User: The target is a bacterial predicted nucleic acid-binding protein containing a PIN domain.

Target sequence: MSGNPGRCFLDTNIWLYAFITGQDPRKTREAKHLLATAREIVLSTQVINEMCVNLLRKAIFTEREIRELIEDLYDAYLVVELDRAIHLKASELRERAQFSFWDSTIVANALLSGAPILYSEDMQDGYVVEGKTTIVNPFK

Starting nanobody, numbered sequentially along the chain: QLQLVESGGGLVQAGGSLRLSCTASGSTYMMGWFRQGPGKEREFVAVIDVETGDTYYVDSVKGRFTISRDNAKNTLYLQMNSLKSEDTAVYYCAATTPRRPVKWYWGKGTRVTVSS

Folding the sequences together gives this model.
Amino acid sequence: MSGNPGRCFLDTNIWLYAFITGQDPRKTREAKHLLATAREIVLSTQVINEMCVNLLRKAIFTEREIRELIEDLYDAYLVVELDRAIHLKASELRERAQFSFWDSTIVANALLSGAPILYSEDMQDGYVVEGKTTIVNPFK
Amino acid sequence: QLQLVESGGGLVQAGGSLRLSCTASGSTYMMGWFRQGPGKEREFVAVIDVETGDTYYVDSVKGRFTISRDNAKNTLYLQMNSLKSEDTAVYYCAATTPRRPVKWYWGKGTRVTVSS
């Protein structure tokens, strides 16, 4: 089963490049393009938390703006949670591959959401998870 | 709340041209045109990054459609040339704002009909 072919999962750095525009213009362009053109975007509550930490620490967003961002993310996209199935799948993935603890939970969320593509800068570009989800670095 | 007002739709013969316009009521971050044809899902047509001027197009319109923006008028344009029957759709202006970069605001849409 190919899952939902128009669906893609966006890892944290994709979002941060789109929102923090002065650091790397090319990566900002690619991230904005994905956000504008992808048919169905998925992210997890872990990705939301990581976004919030980064945006607050860099003083890019105030807490009021963070609350607005959270509401907007839930309204616009499919937000998936870290549950029992994700914990167990992440453990299996760490056993079989060289994922860090927190990367494995992101990969598990992407896989079990049915996304055929996980966009991520920091994981192994081209790796195919269980024959179903391909990790793609959109900046390479 | 950002408001978007489209105009310029209509009936045109295949091979013809139309120009769509969209005026925004406030500051924008990304702006673009999307379309929904009969019995189809809404699809991306063209987007412009307001800050950089970078443009992006769906493959089916490359070379035929041009997105542009007049900063002074806060107006987005879509020049549609060499129109085909498959371009028949309701065209929507859409935009985000700098502080709400993932909240898309939508216009009411303007209908484009391409007849043979």

Every structure and outcome discussed here comes from computational prediction, not from measurement.

How does the binder fare with V102->G?

Model: It comes out behind the starting design in the prediction. The binder's V102 rests against the target's F19, D72, L73 and Y77, whereas glycine only grazes that area. Removing the side chain probably leaves a largely hydrophobic patch poorly covered. The starting design stays as the baseline.

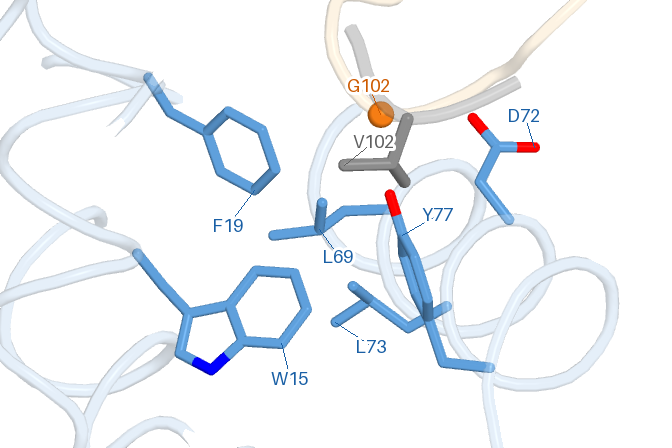
V102->G near target W15, F19, L69, D72, L73 and Y77, with the old side chain gray, the new one orange and target residues blue. Each close-up shows one of several predicted models, with close polar atoms joined by dashes; the text goes by what most predictions agree on, which may be fewer bonds.

User: What about E51->D together with R99->K?

Model: This variant comes out ahead, and both changes enter the baseline. E51 only brushes the target, but the shorter D51 forms a salt bridge with target K32. K99 keeps arginine's packing and salt bridge with target E65 and adds a hydrogen bond to the target backbone at I60. Both changes preserve charge while altering reach, and either could account for the gain.

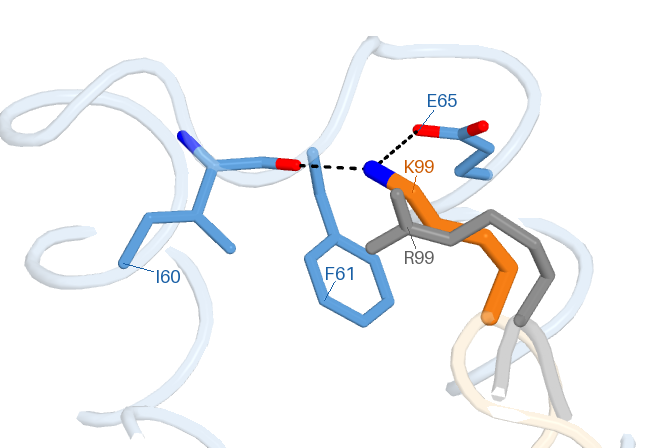
R99->K beside target I60, F61 and E65.

User: What happens with K99->A?

Model: The prediction puts it behind the baseline. Alanine makes no lasting contact with the target, so the salt bridge to E65 and the hydrogen bond to I60 both disappear. This suggests that the position benefits from a long, positively charged side chain.

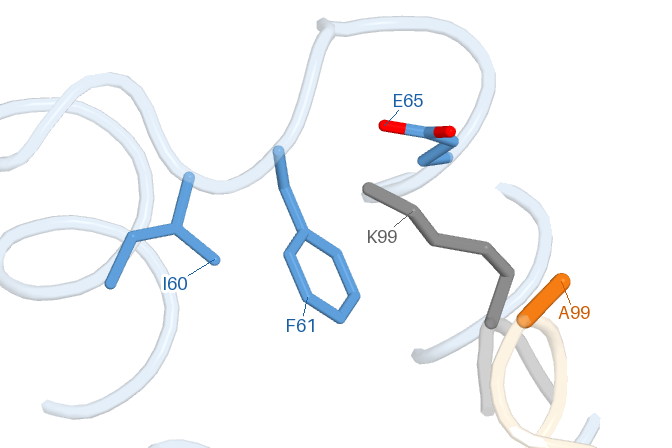
K99->A with target I60, F61 and E65.

User: And D54->E with R100->H?

Model: That pair comes out far behind. E54 keeps aspartate's packing and salt bridge with target R29. H100 still lies against target E68, but has a hydrogen bond to target D72 where arginine has a salt bridge, and binder K99 loses its backbone hydrogen bond. Histidine is shorter and mostly neutral, making it the likelier cause, though this variant cannot separate the two changes.

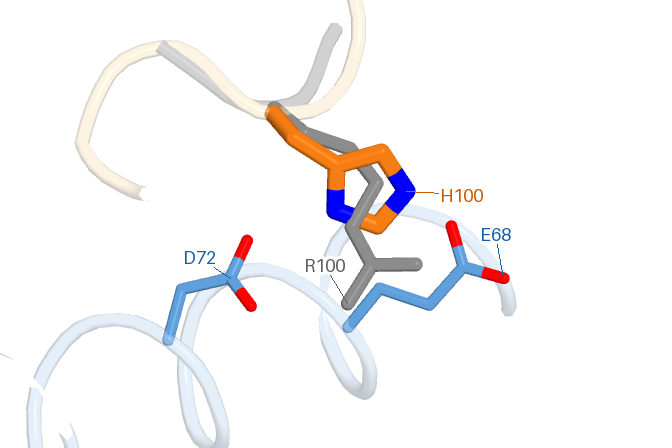
R100->H next to target E68 and D72.

User: What does D49->R do?

Model: It lands far behind in the prediction. The binder's D49 lies against target K32 and forms a salt bridge with it. With arginine, the binder cannot be placed reliably, so there are no new contacts to interpret. A bulky positive group facing that lysine plausibly turns attraction into repulsion.

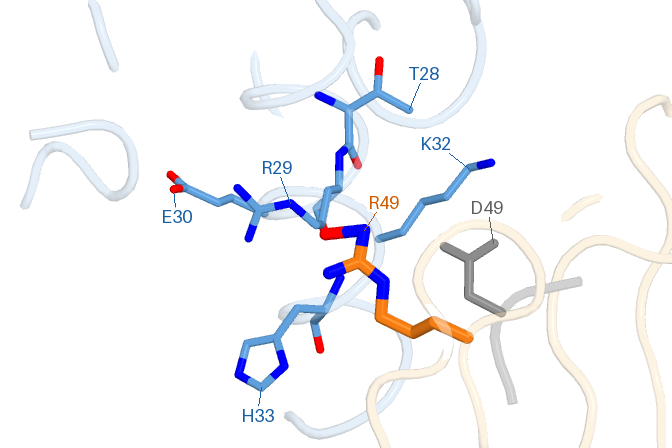
D49->R with target T28, R29, E30, K32 and H33.

User: How does K103->H compare?

Model: It comes out ahead, so H103 joins D51 and K99 in the baseline. Lysine and histidine both sit against target D72. Elsewhere, binder T52 gains contact with target R29, while binder V102 loses contact with target L73. These small shifts do not clearly explain the improvement.

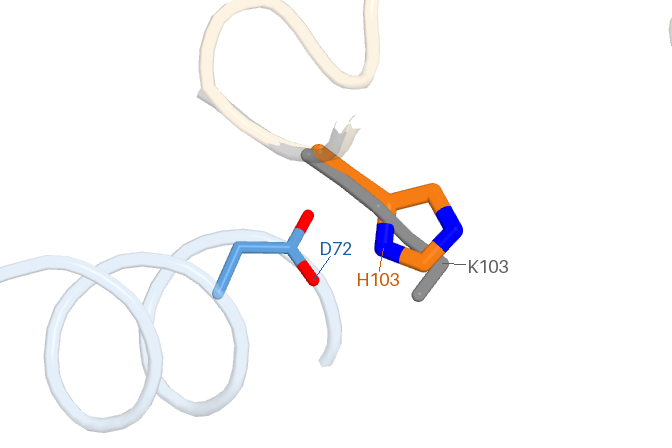
K103->H beside target D72.

User: Suppose D49->N is combined with Y56->V.

Model: The variant falls far behind the baseline. N49 still touches target K32 but lacks the charge for a salt bridge. The binder's Y56 hydrogen-bonds to target H33 and spreads across H33, A36 and T37, while valine scarcely reaches T37. Both losses look costly, and their shares cannot be told apart.

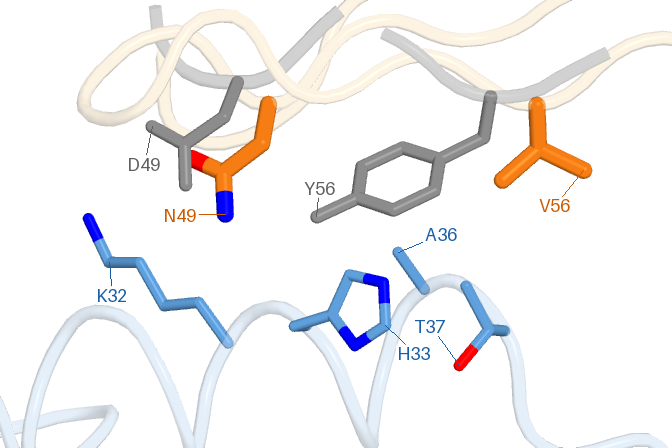
Y56->V and D49->N with target K32, H33, A36 and T37.

User: What about R100->H with W104->Y?

Model: This also comes out far behind. H100 again trades the salt bridge with target D72 for a hydrogen bond. W104 has no stable target contact, and Y104 only skims target A36. Other contacts rearrange, with some packing gained but the salt bridge from binder D51 to target K32 lost. Two poor variants now share R100->H, which points toward that change without isolating it.

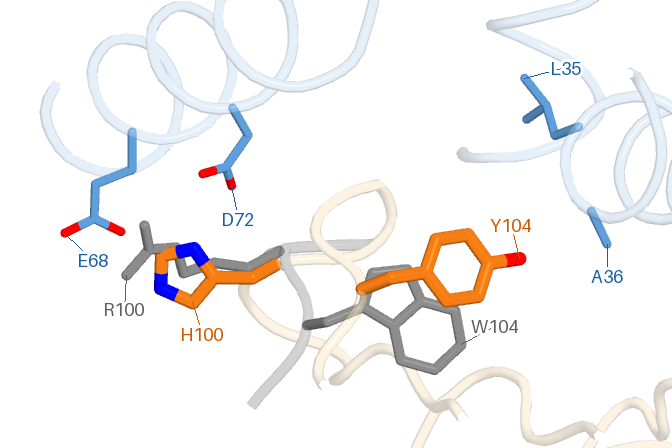
R100->H and W104->Y with target L35, A36, E68 and D72.

User: How do Y29->D and T52->W fare together?

Model: They come out behind in the prediction. The binder's Y29 hydrogen-bonds to the target backbone at A18 and leans on target K32. D29 instead forms a salt bridge with K32, while binder D51 loses its own. W52 keeps threonine's contact with target R29 and also reaches P25. The new salt bridge may simply displace an existing one, leaving the tyrosine's contacts uncompensated.

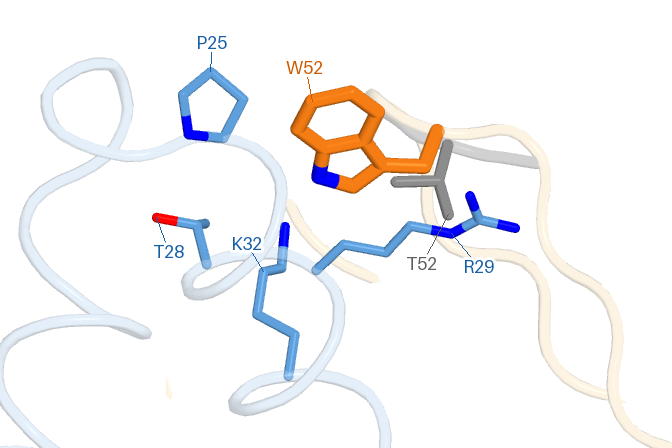
T52->W near target P25, T28, R29 and K32.

User: And Y56->T with K99->W?

Model: The prediction places this variant far behind. T56 keeps a hydrogen bond and packing with target H33 but no longer covers A36 and T37. W99 only grazes target F61 and E65, without lysine's salt bridge or backbone hydrogen bond. Bulk seems a poor substitute for charge there, although either change could drive the drop.

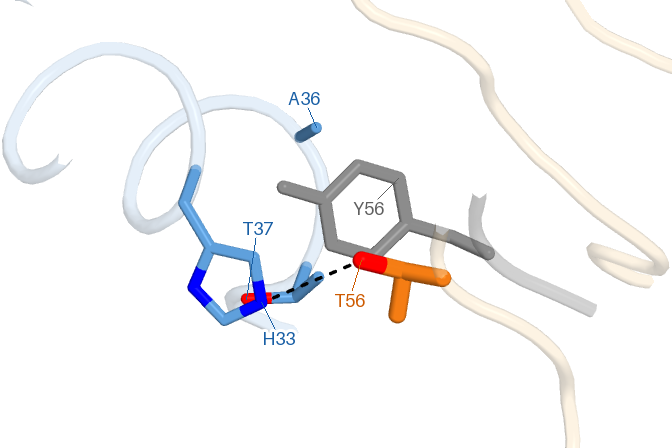
Y56->T beside target H33, A36 and T37.

User: What if D51->N accompanies Y56->V?

Model: That combination ends up far behind the baseline. N51 has no persistent target contact, so the salt bridge with target K32 is gone. V56 touches target H33 but gives up the hydrogen bond and the packing against A36 and T37. Every replacement of Y56 so far does badly, suggesting that the ring matters, but each comes with a second change.

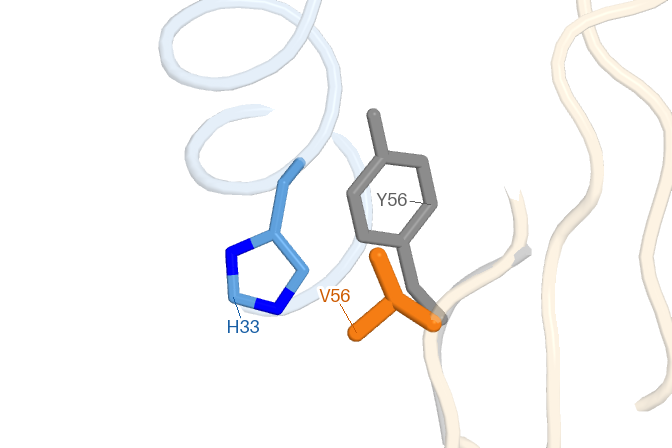
Y56->V near target H33, with the old binder superimposed on the new pose.

User: What is the result of Y29->W with D54->E?

Model: It comes out about level, and the baseline stays as it is. W29 loses the hydrogen bond to the target's A18 backbone but lies against A18, F19 and K32, so broader aromatic packing may compensate. E54 preserves the salt bridge with target R29. Its apparent tolerance here adds to the suspicion that R100->H causes the drop when paired with it.

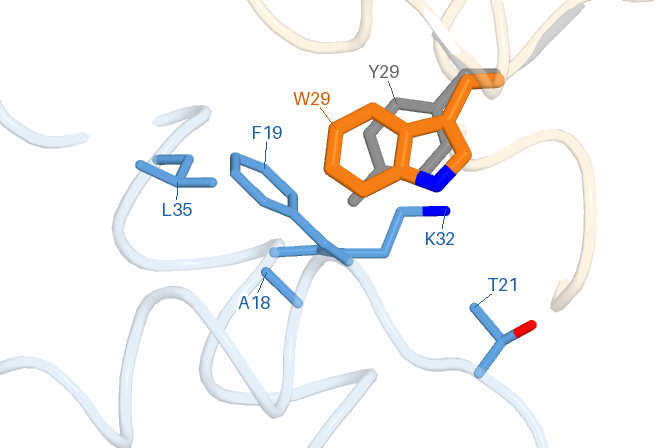
Y29->W among target A18, F19, T21, K32 and L35.

User: And W104->Y alone?

Model: The prediction is essentially unchanged, so W104 stays. Neither ring holds a stable contact with the target, which probably explains the indifference. This also makes R100->H the likely source of the loss when those two changes are combined.

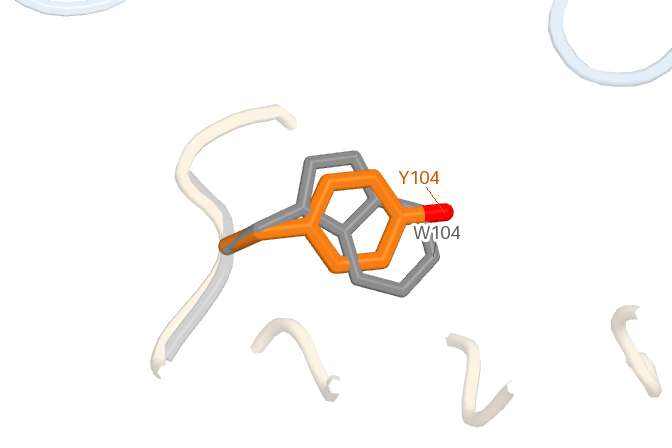
W104->Y, with no target residue close enough to be drawn.

User: What do K99->E and P101->D do?

Model: They put the variant far behind. In the baseline, K99 pairs with target E65 and P101 rests on target F19. The variant has no dependable predicted arrangement, so its contacts are unknown. Two new negative charges may be repelled by the target's acidic E65, E68 and D72, and aspartate is an unlikely partner for a phenylalanine ring.

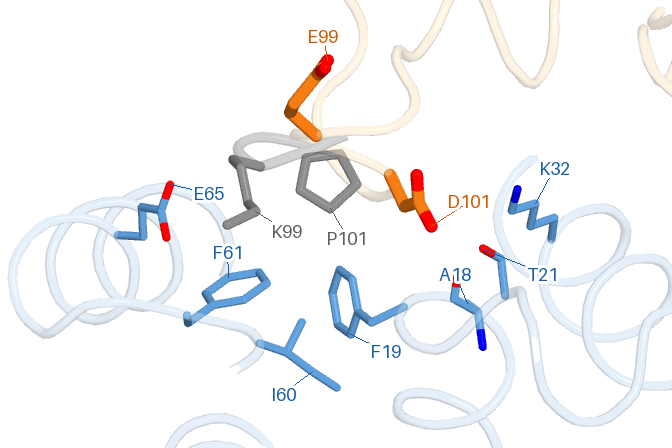
K99->E and P101->D with target A18, F19, T21, K32, I60, F61 and E65.

User: How about K99->S?

Model: Serine comes out behind. It still touches target E65, but loses the salt bridge, the hydrogen bond to target I60 and the packing against target F61. As with alanine, a small neutral side chain appears unable to replace lysine's reach and charge.

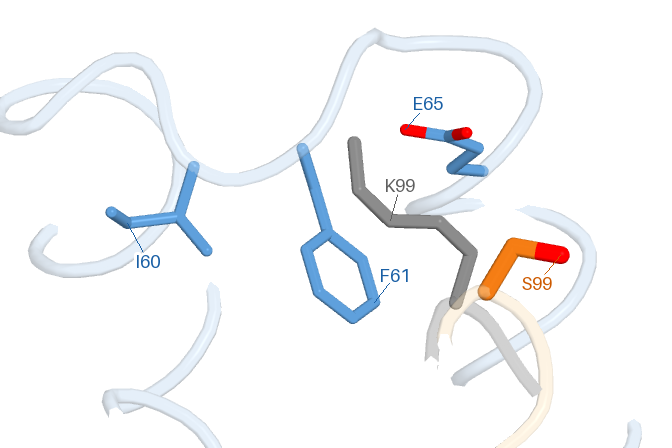
K99->S beside target I60, F61 and E65.

User: Where does P101->L land?

Model: Far behind the baseline. Both residues lie against target F19, so the local contact does not explain the result. Elsewhere, despite some new packing, binder D51 loses its salt bridge with target K32, and binder Y56 slips off target A36 and T37. Proline's rigid backbone may hold the loop in a shape that positions the rest of the binder.

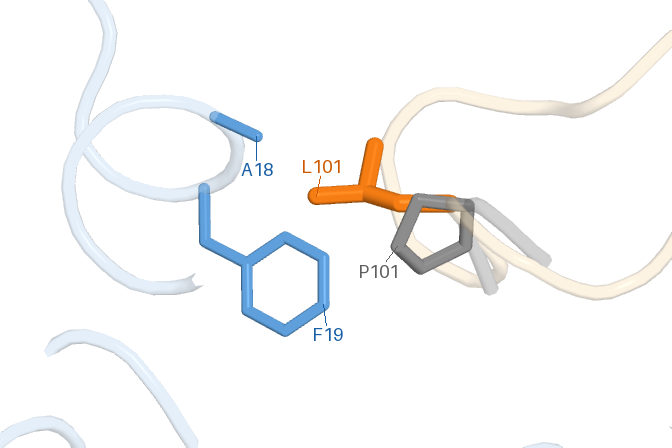
P101->L next to target A18 and F19.

User: What about D51->Q with D54->W?

Model: This pair comes out behind in the prediction. Q51 only brushes target K32, and W54 lies against target R29 and H33, so each position gives up a salt bridge. The added aromatic surface apparently does not repay the loss of two negative charges facing this basic stretch of helix.

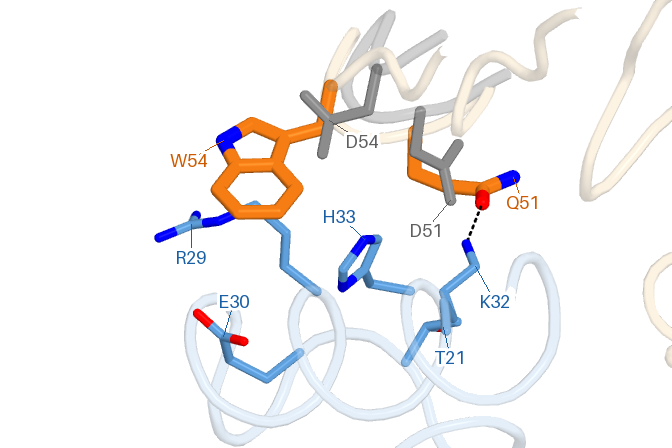
D54->W and D51->Q with target T21, R29, E30, K32 and H33.

User: And M30->F with W104->Y?

Model: The variant comes out ahead, and both changes are kept. Where M30 only skims target K32 and A36, F30 settles against both. Position 104 still makes no stable target contact. Since W104->Y alone is level with the same baseline, the gain probably comes from phenylalanine, whose ring suits the alanine and the hydrocarbon stem of the lysine.

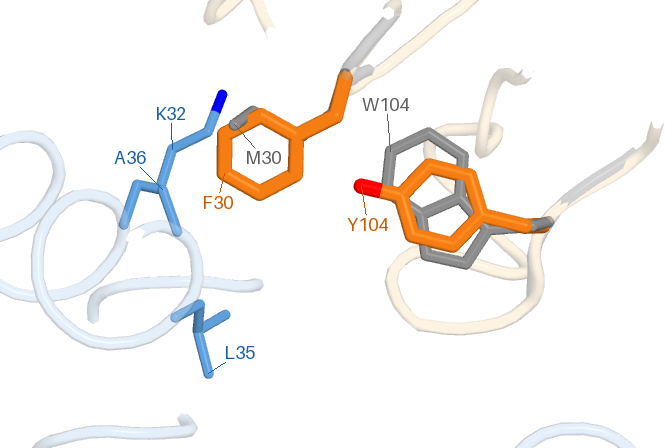
M30->F and W104->Y with target K32, L35 and A36.

User: Which design is best overall?

Model: The one carrying M30->F, E51->D, R99->K, K103->H and W104->Y. It comes out far ahead of the start, and its interface is predicted with confidence.

Final sequence: QLQLVESGGGLVQAGGSLRLSCTASGSTYFMGWFRQGPGKEREFVAVIDVDTGDTYYVDSVKGRFTISRDNAKNTLYLQMNSLKSEDTAVYYCAATTPKRPVHYYWGKGTRVTVSS

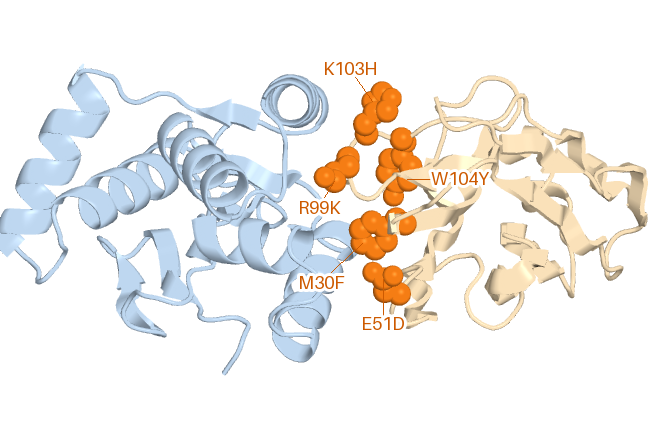
The whole final complex, with the target pale blue, the binder pale orange and side chains that differ from the start as orange spheres.

User: What does this target want from a binder?

Model: The predictions favor matching two oppositely charged regions. On the basic side, binder D49 and D51 pair with target K32, and an acidic residue at 54 pairs with target R29. On the acidic side, binder K99 reaches target E65 and the I60 backbone, and binder R100 pairs with target D72.

Around those pairs, they favor close packing: F30 against target K32 and A36, Y56 along target H33, A36 and T37, an aromatic residue at 29 near target A18, and P101 and V102 over target F19. Histidine is preferred to lysine at binder position 103 for unclear reasons, while 104 accepts tryptophan or tyrosine.

They argue against neutralizing or reversing the binder's paired charges, shrinking Y56 or V102, and replacing P101, though the evidence for Y56, R100, D51 and D54 comes only from combined changes.